Interviewer: The target is POC1 centriolar protein homolog B from Clupeocephala, possibly just one domain of it: MASVLEDPTLERHFKGHKDAVTCADFNPNQKQLATGSVDKTLMIWNLAPKGRAFRFVGHQDAITGLQFSQSGGLVASSSKDRTVRLWTPSM

The starting binder is a nanobody of 126 residues: DVQLVESGGGLVQAGGSLRLSCAASGFTFSSYMMYWGRQAPGKGREWVSGINWSGDVTAYASSVKGRFTISRDNAKNTLYLQMNNLKPEDTALYYCVKLEPVDTDDPDIVEFYLYWGQGTQVTVSS

With each chain numbered sequentially, where do they meet?

Designer: Mostly along the target's strands. The binder's CDR2 and framework W47 cover target A20 to F26, while CDR1 reaches target R12, L33 and T35. CDR3 lies against target W45 and L47 and forms backbone hydrogen bonds with target G51, A53 and R55. All the structures and binding effects here are a model's predictions, presumably sensible, but none is measured.

Interviewer: What happens with V57N+L99F in the binder?

Designer: It underperforms the starting design in silico. Originally, V57 in CDR2 rests on target T22 and C23, and L99 in CDR3 on target W45. The variant has no reliable pose, so its contacts are unknown. Added polarity at 57 or added bulk at 99 could be responsible. The start remains the incumbent, the best design so far and the basis for the next variant.

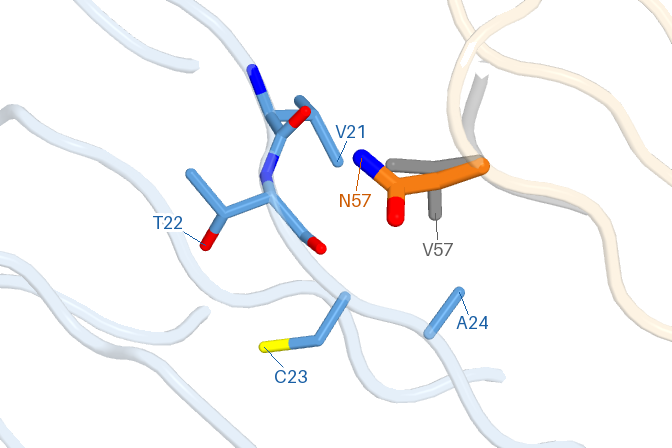
V57N overlaid on the earlier pose near target V21 to A24, with the old side chain gray, the new one orange and target residues blue. In every panel, a dashed line is a polar contact in that particular model; only those that persist from model to model count as bonds in the text.

Interviewer: And A59D+L114H?

Designer: A large predicted loss. Binder A59 in CDR2 sits against target A24 and F26, while L114 in CDR3 only grazes target A48 and P49. The model cannot place this variant with confidence. A charge against that nonpolar surface could be costly, but the histidine may matter as well.

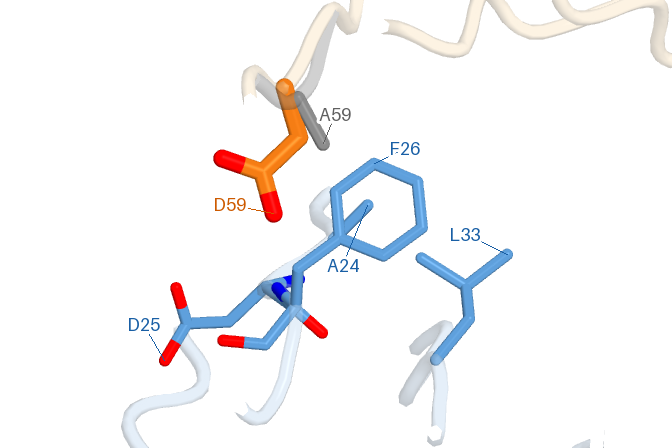
A59D overlaid on the earlier pose, with target A24, D25, F26 and L33.

Interviewer: What about D56G, in CDR2?

Designer: It is predicted to be neutral. Neither aspartate nor glycine keeps a consistent contact with the target, so the interface seems to have little use for this side chain. The incumbent stays.

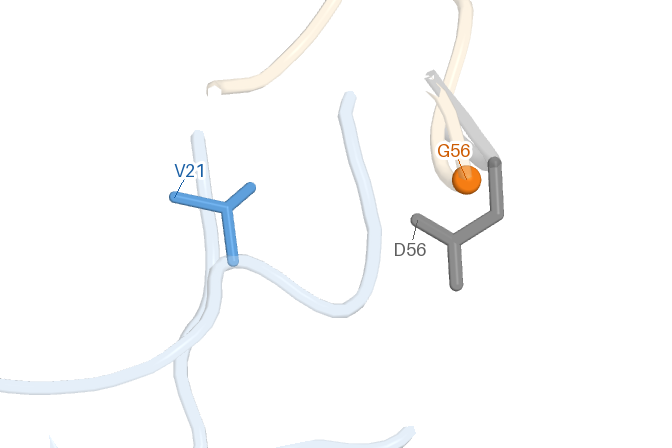
D56G, shown with target V21.

Interviewer: How does G50V fare, in the same loop?

Designer: It outperforms the incumbent in silico by a wide margin. Glycine, having no side chain, hardly reaches target F26, whereas valine packs against both F26 and L33 of the target. It probably fills a gap over this hydrophobic patch, burying surface with a compact side chain that has little flexibility to lose. This variant becomes the incumbent.

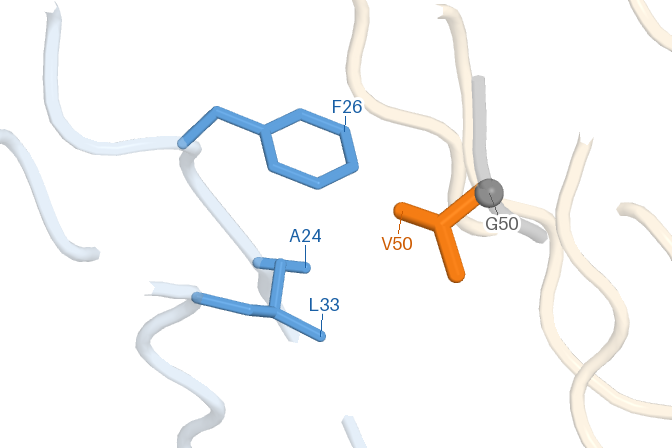
G50V, shown with target A24, F26 and L33.

Interviewer: What does E111D do in CDR3?

Designer: The prediction is essentially unchanged. Glutamate forms a salt bridge with target R52, and so does aspartate, despite being one carbon shorter. The long, flexible arginine can presumably meet either acid. The incumbent keeps E111.

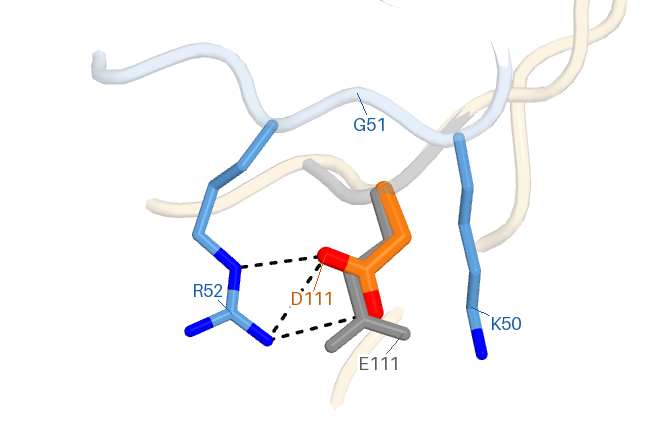
E111D, shown with target K50, G51 and R52.

Interviewer: And I109R, nearby?

Designer: That is computed to be unfavorable. Binder I109 lies against target R52 and F54, while arginine retains only the F54 contact. It also brings a positive charge near target R52, which may explain why that contact goes. Isoleucine's branched shape suits a strand-like backbone too, and it stays.

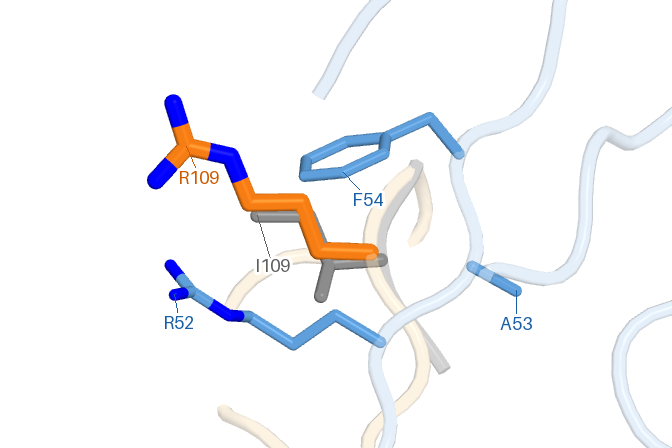
I109R, shown with target R52, A53 and F54.

Interviewer: What comes of V57W+P101W?

Designer: The pair is predicted to destabilize the complex considerably. Binder W57 keeps valine's contacts with target T22 and C23, adds target V21, and hydrogen bonds to the T22 backbone. In CDR3, W101 keeps proline's contact with target K15 and adds target W45. These extra contacts don't explain the loss. Two bulky rings might strain the loops, but neither can be singled out.

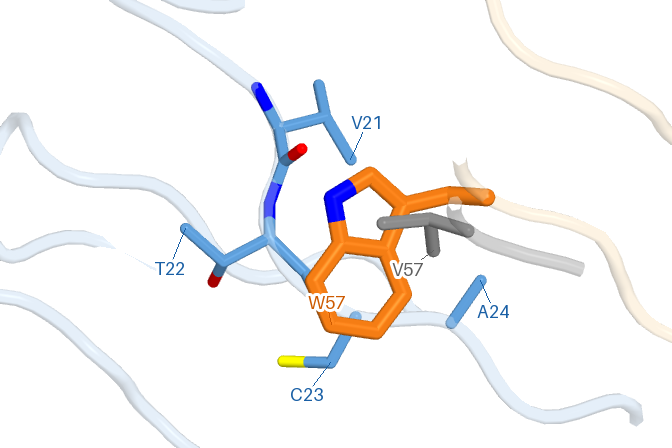
V57W, shown with target V21, T22, C23 and A24.

Interviewer: And P101V+F112G?

Designer: This variant substantially underperforms in silico. Binder F112 in CDR3 nestles among target W45, L47, G51 and R52. Glycine preserves the backbone hydrogen bond to target G51 but gives up all that packing. Meanwhile V101 reaches target W45 as well as K15, binder N52 gains a hydrogen bond to the backbone of target V21, and binder V110 meets target A53. Removing the aromatic ring is the likeliest cost, though it is not tested alone.

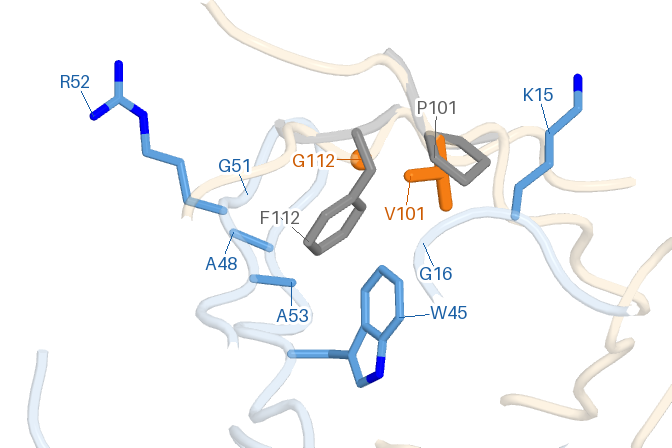
F112G+P101V, shown with target residues including K15, W45, G51 and R52.

Interviewer: What about W53Y, in CDR2?

Designer: It makes no appreciable difference in silico. In this incumbent, binder W53 merely brushes target R12, and tyrosine finds no lasting contact. Little seems to be at stake in exchanging these aromatics, and tryptophan stays.

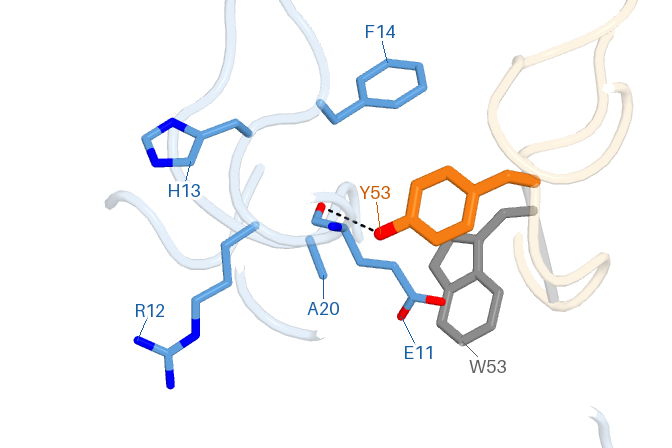
W53Y, shown with target E11 to F14 and A20.

Interviewer: How does P101S do?

Designer: It is predicted to be deleterious. Binder P101 leans on target K15, which serine scarcely reaches. Proline also restricts the backbone, so its ring may help hold CDR3 in shape. That would fit the losses in the tryptophan and valine variants, which keep the K15 contact, although both carry a second change.

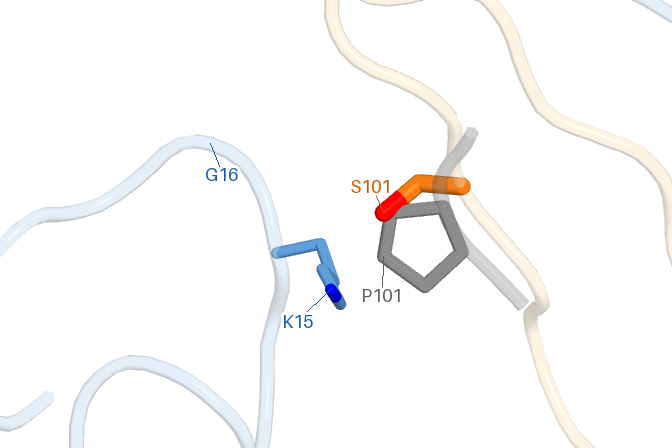
P101S, shown with target K15 and G16.

Interviewer: What is the result for F112P+L114F?

Designer: A predicted loss. Binder P112 still touches target W45, G51 and R52, but loses target L47 and the hydrogen bond to G51, as expected for a residue with no backbone NH. In the incumbent, binder L114 packs against target A48 and makes a backbone hydrogen bond with target P49. F114 trades both for contact with target L47. Binder P101 picks up target G16 and W45, apparently too little to compensate. Either change could be the cause.

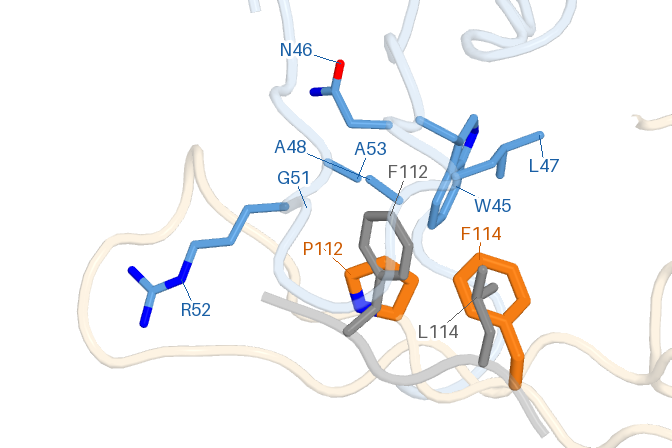
F112P+L114F, shown with target W45 to A48 and G51 to A53.

Interviewer: And L114N by itself?

Designer: It is computed to be strongly unfavorable. With leucine, the binder holds target A48 and P49; with asparagine, no dependable pose emerges. The two are similar in size, which suggests that this spot prefers a nonpolar side chain. Given the phenylalanine variant, leucine's shape may count too.

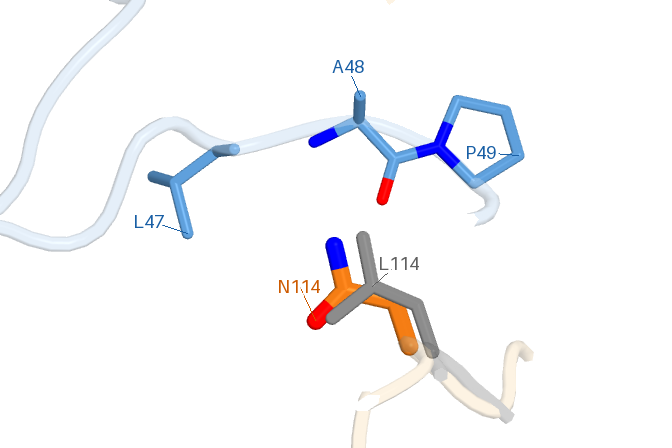
L114N overlaid on the earlier pose, with target L47, A48 and P49.

Interviewer: What about its neighbor, with Y113M?

Designer: That change is predicted to be neutral. Tyrosine rests against target K50, while methionine only skims target P49 and K50. Close packing on that lysine appears dispensable. The incumbent is still the G50V design.

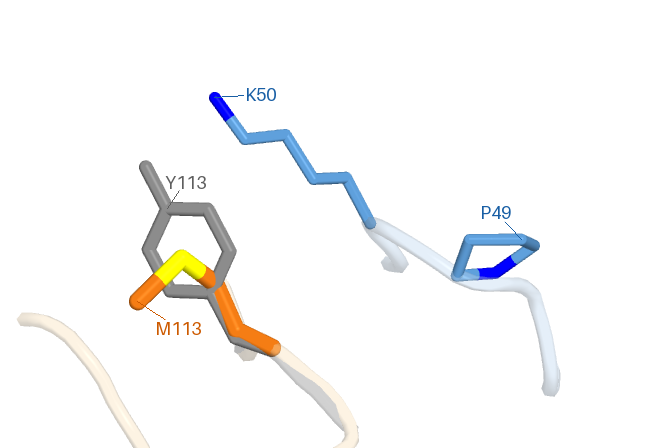
Y113M, shown with target P49 and K50.

Interviewer: How does L99K+P101L compare?

Designer: It falls far short of the incumbent in silico. Binder L99 and P101 ordinarily contact target W45 and K15, respectively, and this variant has no trustworthy pose. Lysine could be hard to bury beside the tryptophan, and leucine lacks proline's backbone constraint, but their effects cannot be separated.

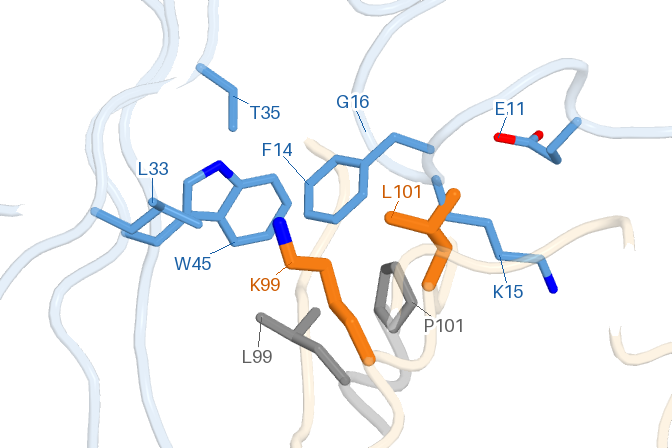
L99K+P101L overlaid on the earlier pose, with target residues including F14, K15, L33 and W45.

Interviewer: What happens with S31P, in CDR1?

Designer: The computed outcome is about level. Serine makes glancing contacts with target E11 through F14, whereas proline settles against target K15. The new contact brings no evident advantage, so serine stays.

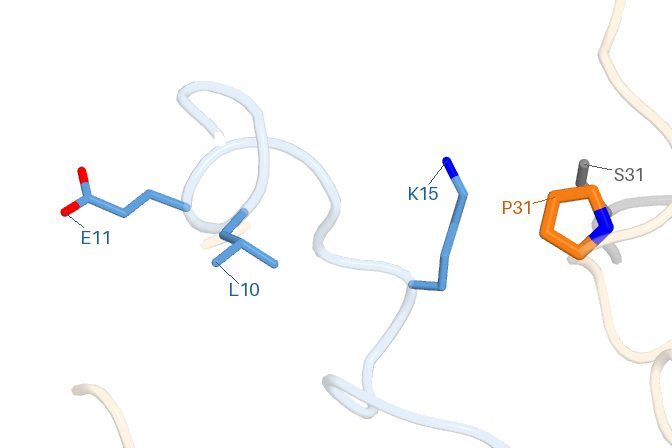
S31P, shown with target L10, E11 and K15.

Interviewer: And T104E+Y113F, both in CDR3?

Designer: Together they are predicted to be beneficial. Binder position 104 has no persistent target contact as either residue. At 113, phenylalanine gives up tyrosine's packing on target K50 and lightly touches target P49. Elsewhere, binder Y32 gains target F14 and binder Y35 gains target L47, while binder P101 leaves target K15. The binder may be settling differently, but the local contacts don't explain the gain, and neither change can take the credit alone. Both join G50V in the new incumbent.

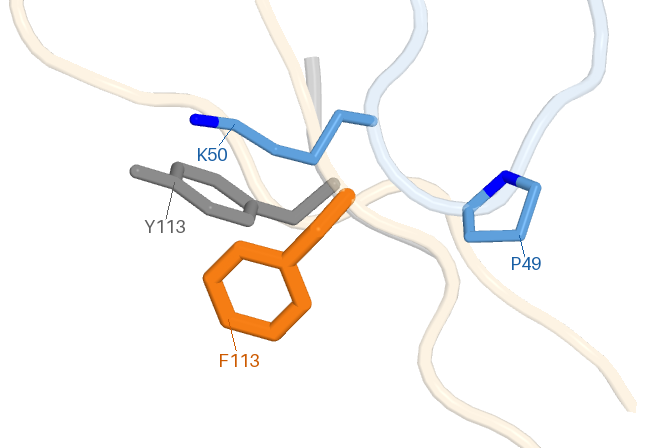
Y113F, shown with target P49 and K50.

Interviewer: What does N52S do in CDR2?

Designer: It is predicted to stabilize the complex. Asparagine makes only marginal contact with target V21, whereas serine packs against it, and binder W53 now reaches target A20. The smaller side chain plausibly lets the loop sit closer. N52S is carried forward.

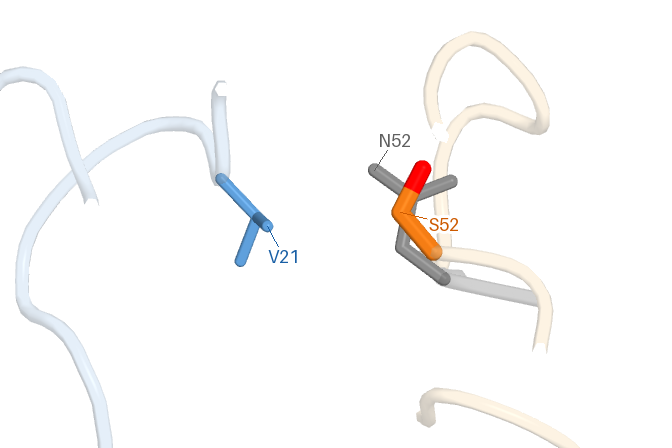
N52S, shown with target V21.

Interviewer: And D108G, in CDR3?

Designer: The model predicts a large loss. Aspartate holds target R55 through both a backbone hydrogen bond and a salt bridge, and glycine keeps only the former. Other contacts shift: binder W47, S52 and L99 lose target Q30, V21 and L47, respectively. Binder W53 and P101 gain target F14 and K15, and binder L114 regains its backbone bond to target P49. Losing the charge pair, perhaps along with a floppier loop, seems to outweigh those additions.

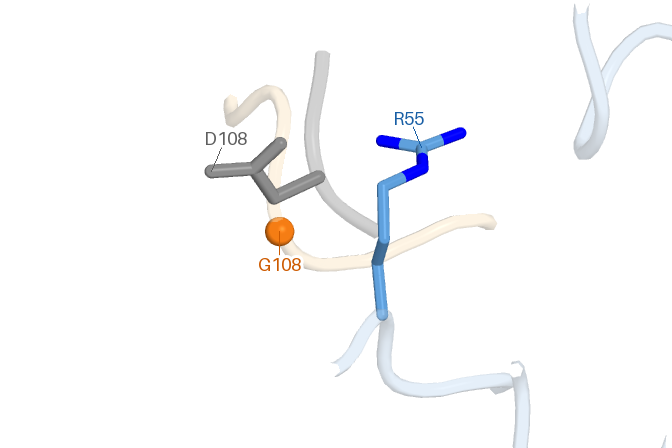
D108G, shown with target R55.

Interviewer: What about S31N?

Designer: It is computed to be neutral. In this incumbent, binder S31 has no stable contact, while asparagine lies against target H13. As with proline, a contact gained at this position makes little difference, and serine is retained.

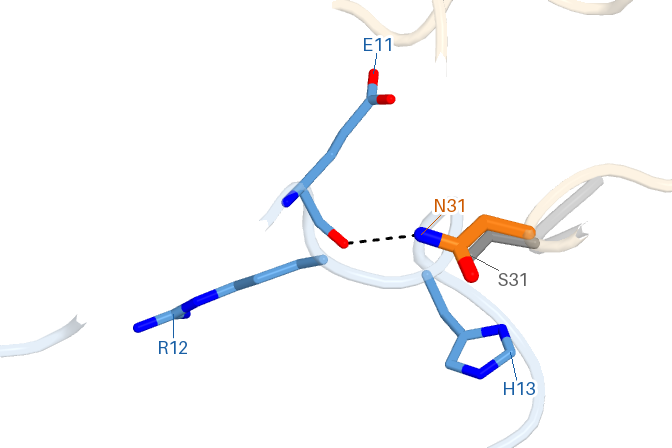
S31N, shown with target E11, R12 and H13.

Interviewer: Which design comes out best overall?

Designer: The one carrying G50V+N52S+T104E+Y113F. It far outperforms the start in silico, and its interface is modelled with confidence.

Its sequence is: DVQLVESGGGLVQAGGSLRLSCAASGFTFSSYMMYWGRQAPGKGREWVSVISWSGDVTAYASSVKGRFTISRDNAKNTLYLQMNNLKPEDTALYYCVKLEPVDEDDPDIVEFFLYWGQGTQVTVSS

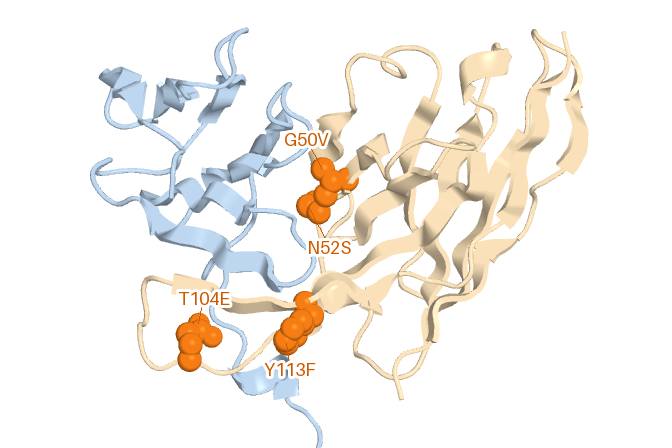
The whole final complex, with the target pale blue, the binder pale orange and side chains that differ from the start as orange spheres.

Interviewer: So what does this target want from a binder?

Designer: The predictions favor close nonpolar cover of target F26 and L33, supplied by binder V50 with Y35, W47 and A59 around it. Valine in place of glycine at 50 gives the largest predicted gain from a single change. Beside target V21, they prefer a small serine at binder position 52, with V57 lying along target V21 to C23.

In CDR3, they favor backbone hydrogen bonds from binder D108, V110 and F112 to target R55, A53 and G51. The preferred side chains are an acid at 108 for target R55, either acid at 111 for target R52, and hydrophobic residues elsewhere: I109 on target F54, L99 and aromatic F112 on target W45 and L47, and L114 on target A48 and P49. Proline is favored at binder 101, possibly for loop shape. Binder positions 31, 53, 56 and 113 tolerate the replacements tried, and E104 and F113 are supported only as a pair.

The predictions argue against glycine at binder 108, arginine at 109, asparagine at 114 and serine at 101. With less certainty, because those changes come in pairs, they also discourage glycine or proline at 112, charges at 59 or 99, and tryptophans at 57 and 101, even when the extra bulk adds contacts.